Client: My target is the metal-binding domain-containing protein of a heavy metal translocating P-type ATPase from Undibacterium: MHGFLITMISALSYLISRLPLPSAEKKSVVCFHCGERSRPSQTLYIQFNHAQQAVCCHGCLAILQAVEKNQMTADYLRARDELNPS

My starting binder is this nanobody: QVQLVESGGGLVQPGGSLRLSCAASGFAVSRYTMAWFRQAPGKEREGVSWLLPIGDVTTYVDSVKDRFTISRHNANNTVYLQMNMLKPEDTAIYYCAAIKLGINPTLPSRAEYWGQGTQVTVSS

Predicted complex (target, then binder):
Amino acid sequence: MHGFLITMISALSYLISRLPLPSAEKKSVVCFHCGERSRPSQTLYIQFNHAQQAVCCHGCLAILQAVEKNQMTADYLRARDELNPS
Amino acid sequence: QVQLVESGGGLVQPGGSLRLSCAASGFAVSRYTMAWFRQAPGKEREGVSWLLPIGDVTTYVDSVKDRFTISRHNANNTVYLQMNMLKPEDTAIYYCAAIKLGINPTLPSRAEYWGQGTQVTVSS
Repeated sequence: MHGFLITMISALSYLISRLPLPSAEKKSVVCFHCGERSRPSQTLYIQFNHAQQAVCCHGCLAILQAVEKNQMTADYLRARDELNPS
Repeated sequence: QVQLVESGGGLVQPGGSLRLSCAASGFAVSRYTMAWFRQAPGKEREGVSWLLPIGDVTTYVDSVKDRFTISRHNANNTVYLQMNMLKPEDTAIYYCAAIKLGINPTLPSRAEYWGQGTQVTVSS
């Protein structure tokens, strides 16, 4: 029984390990503003603080756009880290 | 205890103006993203304007952009919404909300504090 069960588990593990690794990365993207996850097909992107950043929705996008437009990216990053107790 | 109290709603003709106030107690409005949401009859509550706790950065939904202005007066711990060129579709209950920075600002369930709302009716 143990040898048969181990063999079946090993076969499943082998099959799972052959799945494309990119599919796990496709399942969720972390929002730069709020930390919530979104599927890649729903994810929006913005150039923020000299880098492309992912956001989960148009609301978080609008926040980052406003921060960039007002040249407040450094202040945003400091404040986000300091004002994030929950 | 924390409290948000909205005032300034009422009946106004199309093209008119109103200024809403949101008086806060129990926390500093300067430390939160302060927001106005509205809910029309039979519709979901939707955010319309946001004022970040950094540099008084503001953003608006497209439907109210250039007509509404959110502002803050820290000395009296009050947030305002100046509403100009009002349209019948602006008719709703308007709610003040406080949202921690780094939280999705569009989700009503994520706001930490809410006011009770003030009615705005735009009708001829």

Where do they meet?

Consultant: Every structure and binding effect here comes from computation, not experiment. Numbering runs sequentially along each chain, not by an antibody scheme. The binder's CDR2 loop lays Leu52, Ile54 and Val57 on a helical target surface including Ile63, Ala66, Met72 and Tyr76. In CDR3, Leu101 meets target Tyr76, Ala79 and Arg80, residues 103 to 106 lie by target His33, Cys34, Gly59 and Cys60, and Arg110 pairs with target Glu36 on a strand. Each mutant is compared with the baseline, the best design so far.

Client: Imagine p.Thr58Ala + p.Lys100Arg + p.Ile103Arg. Binder Thr58 grazes target Ala66, Lys100 has no steady partner, and Ile103 makes a backbone hydrogen bond to target His33. How would affinity compare?

Consultant: Predicted affinity is higher, and this mutant becomes the baseline. Ala58 and Arg103 keep the old contacts, while Arg100 brushes target Leu83. So small a change hardly explains the gain, and no single edit can be credited.

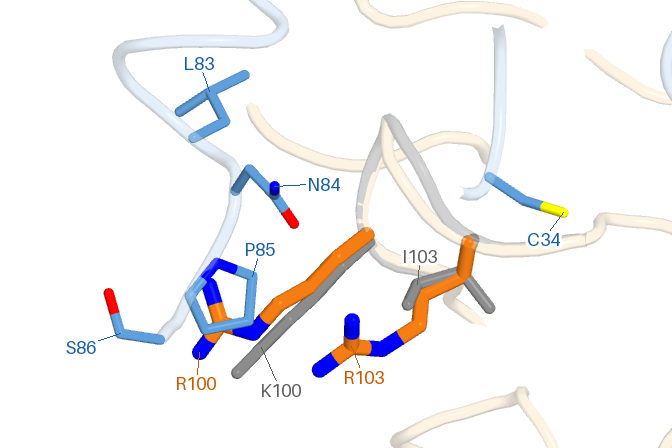
Edits p.Ile103Arg and p.Lys100Arg near target Cys34, Leu83 and Asn84, with old side chains gray, new ones orange and target residues blue. Dashes in these pictures mark polar contacts in a single prediction; the text counts only contacts that most of the models share.

Client: Suppose p.Asn104Ser is introduced, where the asparagine rests on target Cys34. What happens to binding?

Consultant: It is predicted to improve, so the edit is carried forward. Ser104 still meets Cys34. Binder Thr59 gains target Ala62 and Ile63, Pro105 takes over target Gly59 from Thr106, and Arg103 loses its backbone bond. The smaller side chain may let the loop settle differently.

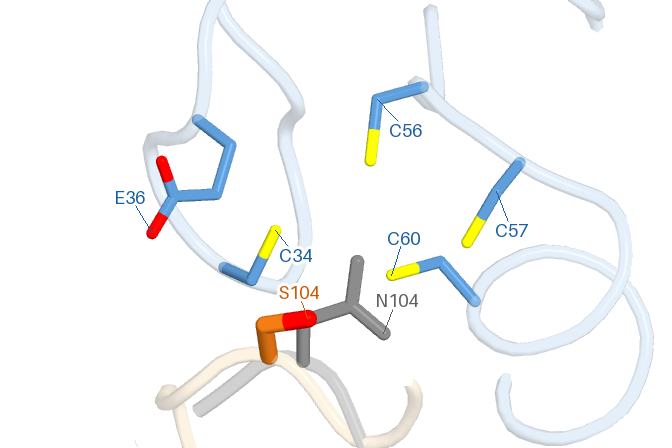
Edit p.Asn104Ser beside target Cys34, Cys57 and Cys60.

Client: What would you expect from p.Arg31Ile + p.Ser104Trp + p.Arg110Tyr? Arg31, in CDR1, skims target Leu83, Ser104 touches target Cys34, and Arg110 forms the salt bridge to target Glu36.

Consultant: Much weaker predicted binding, with no reliable bound arrangement. Tryptophan may crowd the target's cysteines, and tyrosine lacks the charge for that bridge.

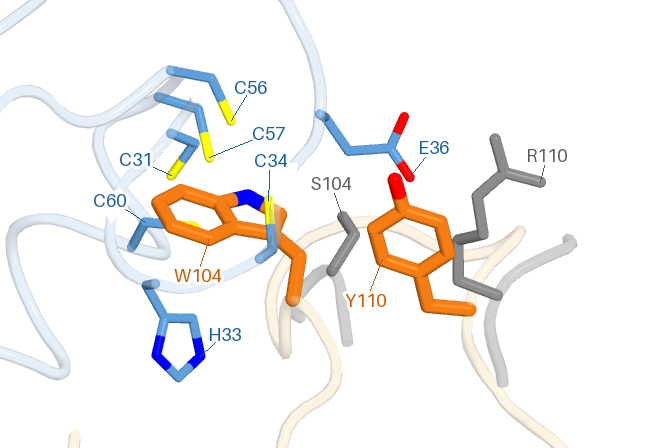
Edits p.Ser104Trp and p.Arg110Tyr, laid onto the baseline's pose, near target Cys34, Glu36 and Cys57.

Client: Assume p.Arg31Asn + p.Pro53Arg, replacing two residues that only brush target Leu83. Is binding predicted to drop?

Consultant: Yes, it is predicted to drop sharply, and the binder cannot be placed with confidence. Such light contacts explain little, though proline may hold CDR2 in shape.

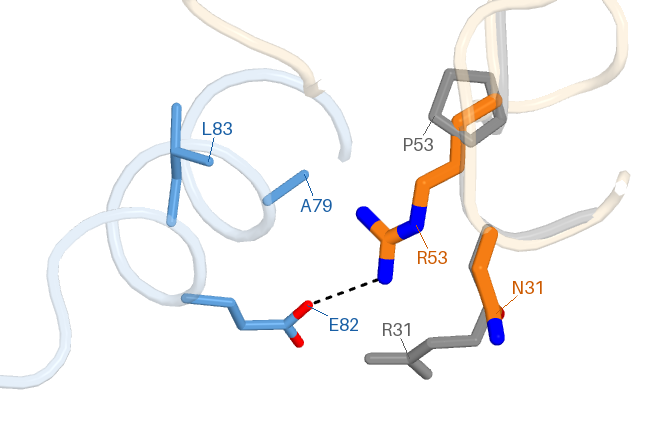
Edits p.Pro53Arg and p.Arg31Asn near target Ala79, Glu82 and Leu83.

Client: Picture the baseline with p.Leu107Phe + p.Arg110Thr. Leu107 leans on target Glu36, the salt-bridge partner of Arg110. How does affinity compare?

Consultant: Modelled affinity is lower. Phe107 shifts to target Cys57, Thr110 has no lasting contact, and binder Thr59 loses its packing. New CDR3 hydrogen bonds to target His33 and Gly59 apparently cannot make up for these losses, which include the charge pair.

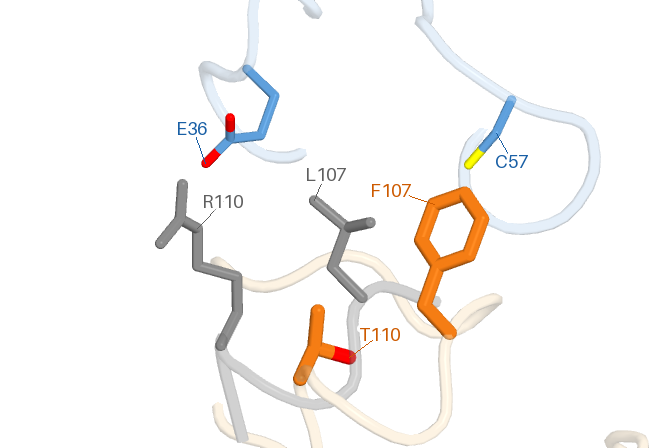
Edits p.Leu107Phe and p.Arg110Thr beside target Glu36 and Cys57.

Client: Suppose the mutant is p.Leu101Pro + p.Ser104Asn. Leu101 lies against target Tyr76, Ala79, Arg80 and Leu83, and Ser104 against target Cys34. What happens?

Consultant: Binding is predicted to weaken greatly, with no trustworthy complex. Earlier designs dock with Asn104, so I suspect mainly the proline, which removes leucine's reach and constrains the backbone.

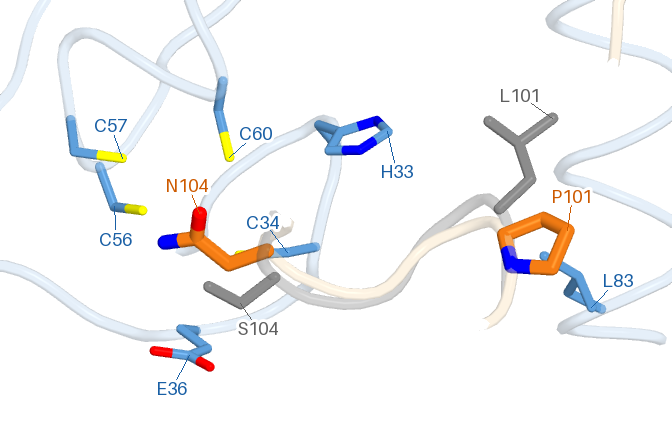
Edits p.Leu101Pro and p.Ser104Asn near target His33, Cys34 and Leu83.

Client: What should p.Gly55Phe + p.Leu101Pro do, if anything? Gly55, in CDR2, just reaches target Met72, and Leu101 covers that same helical patch.

Consultant: The prediction is a severe loss, again without a dependable pose. The shared proline is a plausible cause, although a bulky ring in place of glycine could also hurt.

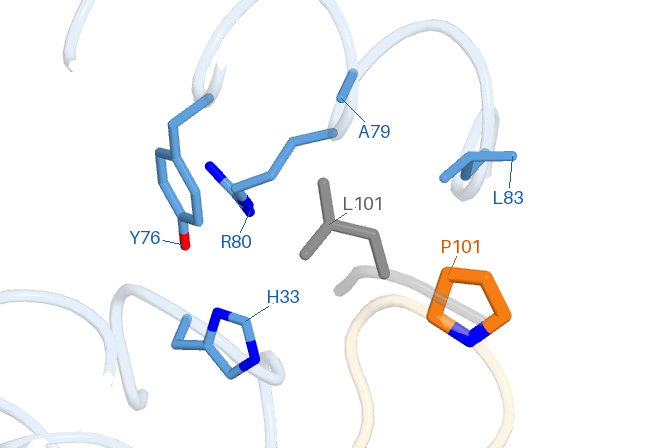
Edit p.Leu101Pro facing target Tyr76, Ala79, Arg80 and Leu83.

Client: Assume p.Gly102Pro + p.Pro105Thr. Gly102 lightly touches target His33, Cys34, Arg80 and Asn84, while Pro105 nestles against target His33, Gly59, Cys60 and Ile63. Does binding drop?

Consultant: Yes, predicted binding falls steeply, and no convincing pose emerges. CDR3 may need glycine's freedom at one point and proline's rigid ring at the other.

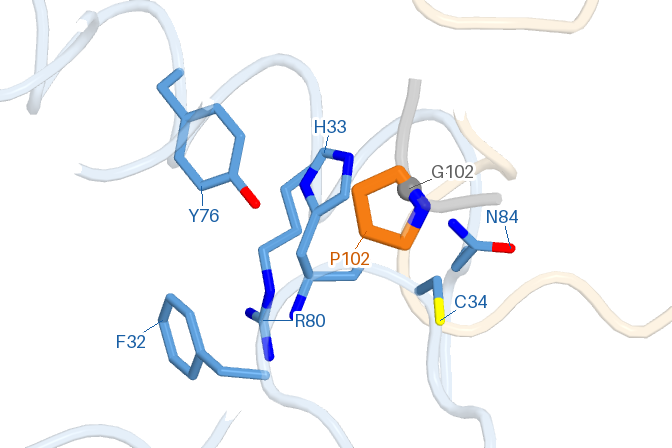
Edit p.Gly102Pro among target His33, Cys34, Arg80 and Asn84.

Client: Imagine p.Leu101Ile + p.Ser104Asp + p.Arg110Lys, changing the residues on the target's Tyr76 helix, Cys34 and Glu36, respectively. How would affinity compare?

Consultant: Computed affinity is far lower, and the binder's placement is uncertain. Isoleucine and lysine preserve chemical class but alter shape, while aspartate may bring charge into a tight spot. Any of them could contribute.

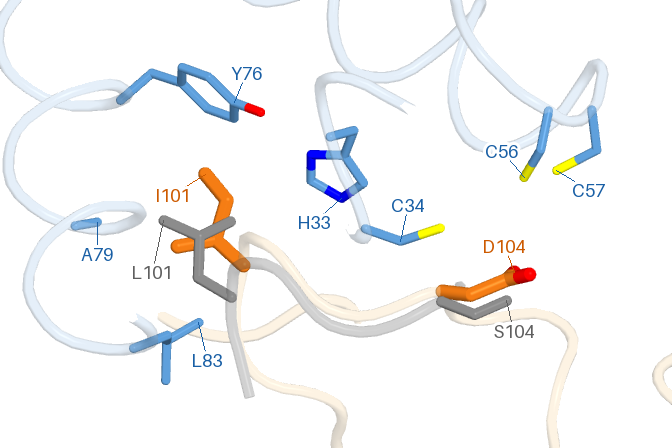
Edits p.Leu101Ile and p.Ser104Asp near target Cys34, Tyr76 and Leu83.

Client: Suppose p.Thr59Gln goes into CDR2, where the threonine sits against target Ala62 and Ile63. What happens to binding?

Consultant: It is expected to weaken. Gln59 hydrogen-bonds to the backbone of target Ala62 and contacts both Ala62 and Ala66. However, binder Ile54, Val57 and Leu101 lose target Asp75, Ala66 and Arg80, respectively. That lost packing seems to outweigh the gains, even with added backbone bonds to target His33.

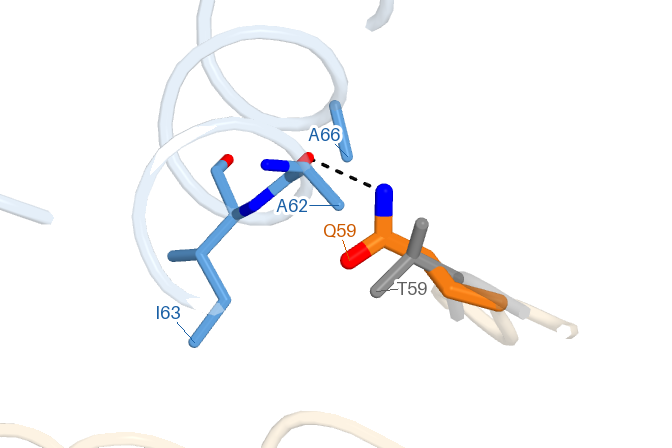
Edit p.Thr59Gln beside target Ala62, Ile63 and Ala66.

Client: What would you expect of p.Ala58Arg + p.Arg103Ala? Ala58 grazes target Ala66, and Arg103 skims target His33, Cys34 and Asn84.

Consultant: Essentially no change in predicted binding, so the baseline stays. Both new residues make only glancing contact, and binder Leu101 gains a backbone bond to target His33. Neither side chain appears to carry much load, though opposing effects could cancel.

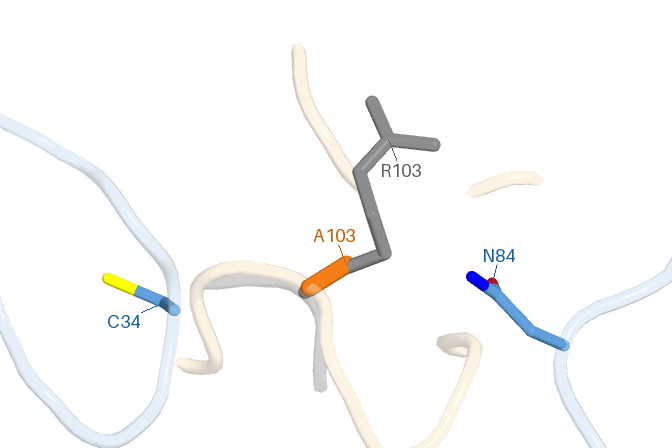
Edit p.Arg103Ala near target Cys34 and Asn84.

Client: Assume p.Ile54Trp + p.Arg100Phe. Ile54 presses on target Met72, Asp75 and Tyr76, while Arg100 brushes target Leu83. Is a drop predicted?

Consultant: Yes, a large drop is predicted. Trp54 trades target Asp75 for Ala79, Phe100 stays peripheral, and binder Thr59 loses target Ile63. The big indole ring may displace CDR2, but its effect is not isolated.

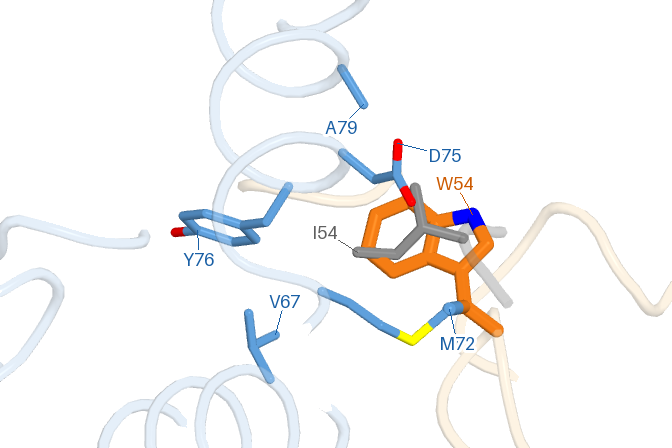
Edit p.Ile54Trp against target Met72, Asp75, Tyr76 and Ala79.

Client: Imagine a mutant differing only by p.Leu101Trp, at the leucine on target Tyr76, Ala79, Arg80 and Leu83. How does affinity compare?

Consultant: Predicted affinity is much lower. Trp101 keeps Tyr76 and Leu83 and reaches target His33, but gives up Ala79 and Arg80. Binder Ile54 and Thr59 lose packing too, suggesting that excess bulk here disturbs the neighbouring loop.

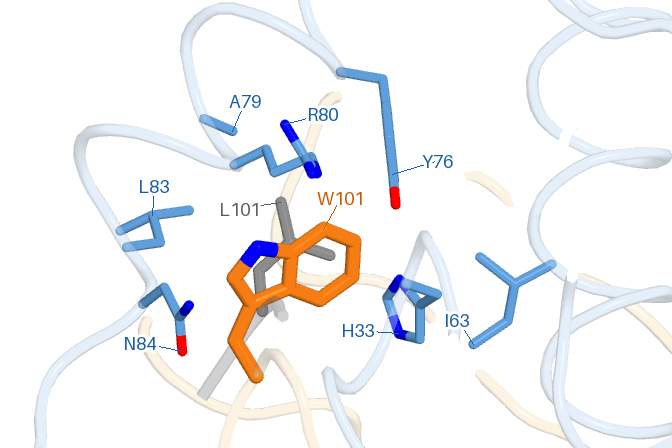
Edit p.Leu101Trp among target His33, Tyr76, Ala79 and Leu83.

Client: Suppose p.Val57Ala + p.Leu101Ile + p.Leu107Phe is introduced. Val57 meets target Ala66, Asn70 and Met72, Leu101 its helical patch, and Leu107 target Glu36. What follows?

Consultant: Modelled binding weakens greatly. Ala57 loses target Met72, Ile101 loses target Tyr76 and Arg80, and Phe107 moves to target Cys57. Shortening one side chain and moving another's branch probably leaves the helices less well covered.

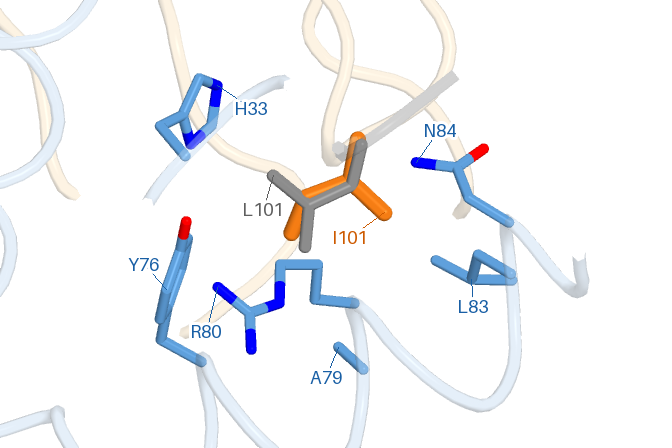
Edit p.Leu101Ile facing target Tyr76, Ala79, Arg80 and Leu83.

Client: What might p.Arg103Thr + p.Ser104Val + p.Pro105Trp do? Arg103 lies loosely by target His33, Ser104 touches target Cys34, and Pro105 fits against target His33, Gly59, Cys60 and Ile63.

Consultant: It is predicted to weaken binding drastically, leaving no credible docking. Tryptophan may be too large for proline's niche, though the other edits could share the blame.

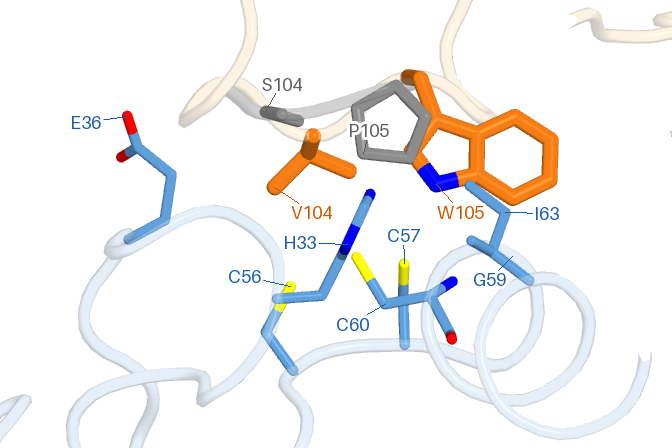
Edits p.Pro105Trp and p.Ser104Val near target His33, Gly59, Cys60 and Ile63.

Client: Assume p.Ile54Arg alone, replacing the isoleucine on target Met72, Asp75 and Tyr76. Does binding fall?

Consultant: Yes, computed binding falls a long way, with no settled pose. Although target Asp75 offers an opposite charge, this spot seems to prefer compact hydrophobic packing.

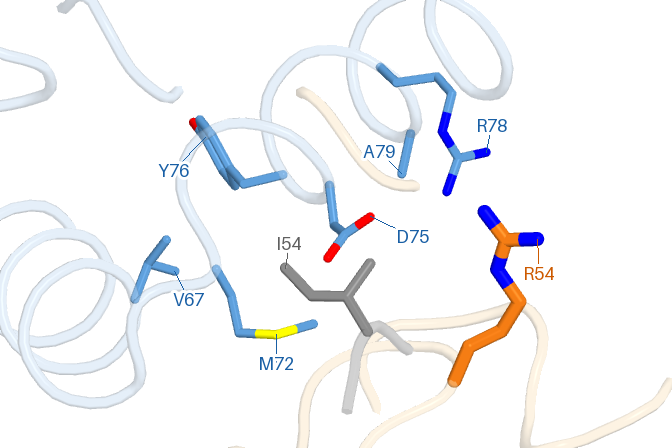
Edit p.Ile54Arg, laid onto the baseline's pose, near target Met72, Asp75 and Tyr76.

Client: Imagine p.Val57Ile + p.Thr106Val. Binder Val57 rests on target Ala66, Asn70 and Met72, and Thr106 on target Cys57. How would affinity compare?

Consultant: Predicted affinity is higher, and this mutant becomes the baseline. Ile57 keeps those partners and adds target Val67, while Val106 stays on target Cys57. Binder Thr59 loses its packing. Isoleucine's extra carbon may fill spare room, and valine may suit the cysteine by being less polar, but their shares are unknown.

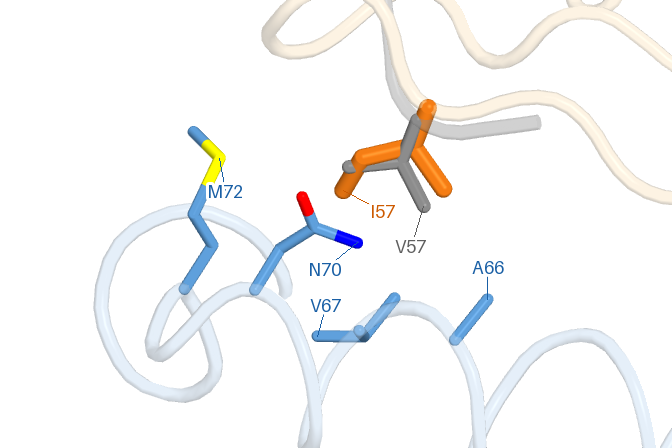
Edit p.Val57Ile beside target Ala66, Val67, Asn70 and Met72.

Client: Suppose p.Leu52Ser + p.Leu101Gly is introduced. Leu52 contacts target Ile63, and Leu101 now lies on target Tyr76, Ala79 and Arg80, with a backbone hydrogen bond to target Asn84. What happens?

Consultant: Binding is predicted to be far weaker, and no reliable complex forms in the model. Removing both leucines probably strips hydrophobic support from both loops.

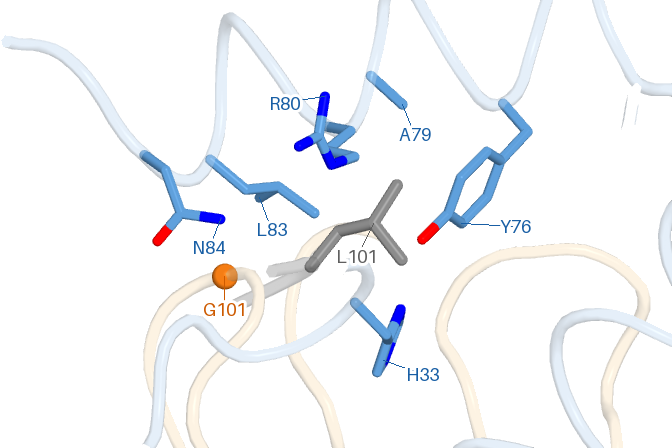
Edit p.Leu101Gly near target Tyr76, Ala79, Arg80 and Asn84.

Client: Which design is best overall?

Consultant: The one carrying p.Val57Ile + p.Thr58Ala + p.Lys100Arg + p.Ile103Arg + p.Asn104Ser + p.Thr106Val, which has a confidently modelled interface and is predicted to bind far better than the start: QVQLVESGGGLVQPGGSLRLSCAASGFAVSRYTMAWFRQAPGKEREGVSWLLPIGDIATYVDSVKDRFTISRHNANNTVYLQMNMLKPEDTAIYYCAAIRLGRSPVLPSRAEYWGQGTQVTVSS

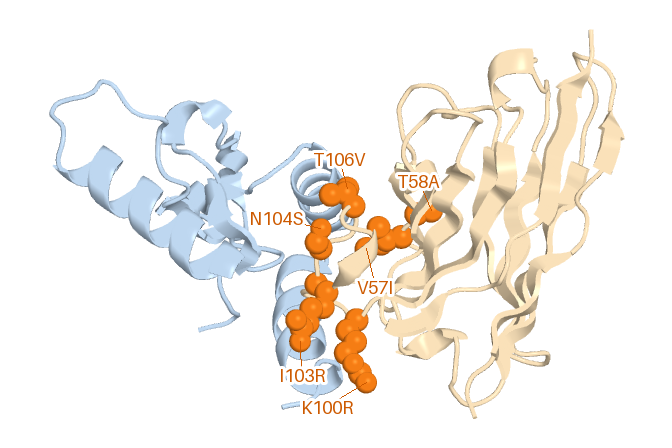
The whole final complex, target pale blue and binder pale orange, with side chains that differ from the start as orange spheres.

Client: So what does this target want from a binder?

Consultant: The predictions favor medium-sized aliphatic side chains on its helices: binder Leu52 on target Ile63, Ile54 on target Tyr76, Ile57 among target Ala66, Val67, Asn70 and Met72, and Leu101 on target Tyr76, Ala79 and Arg80. Around the target's cysteines, they favor a compact CDR3 with Gly102, Ser104, Pro105 and Val106, plus Leu107 and a positively charged Arg110 at target Glu36. Binder positions 58 and 103 look more tolerant.

Single edits support serine over asparagine at 104 and argue against arginine at 54, glutamine at 59 and tryptophan at 101. Combined edits warn, less specifically, against other replacements of Leu101, adding or removing loop prolines, and giving up the salt bridge. Overall, the predictions favor a close fit over extra bulk or extra hydrogen bonds.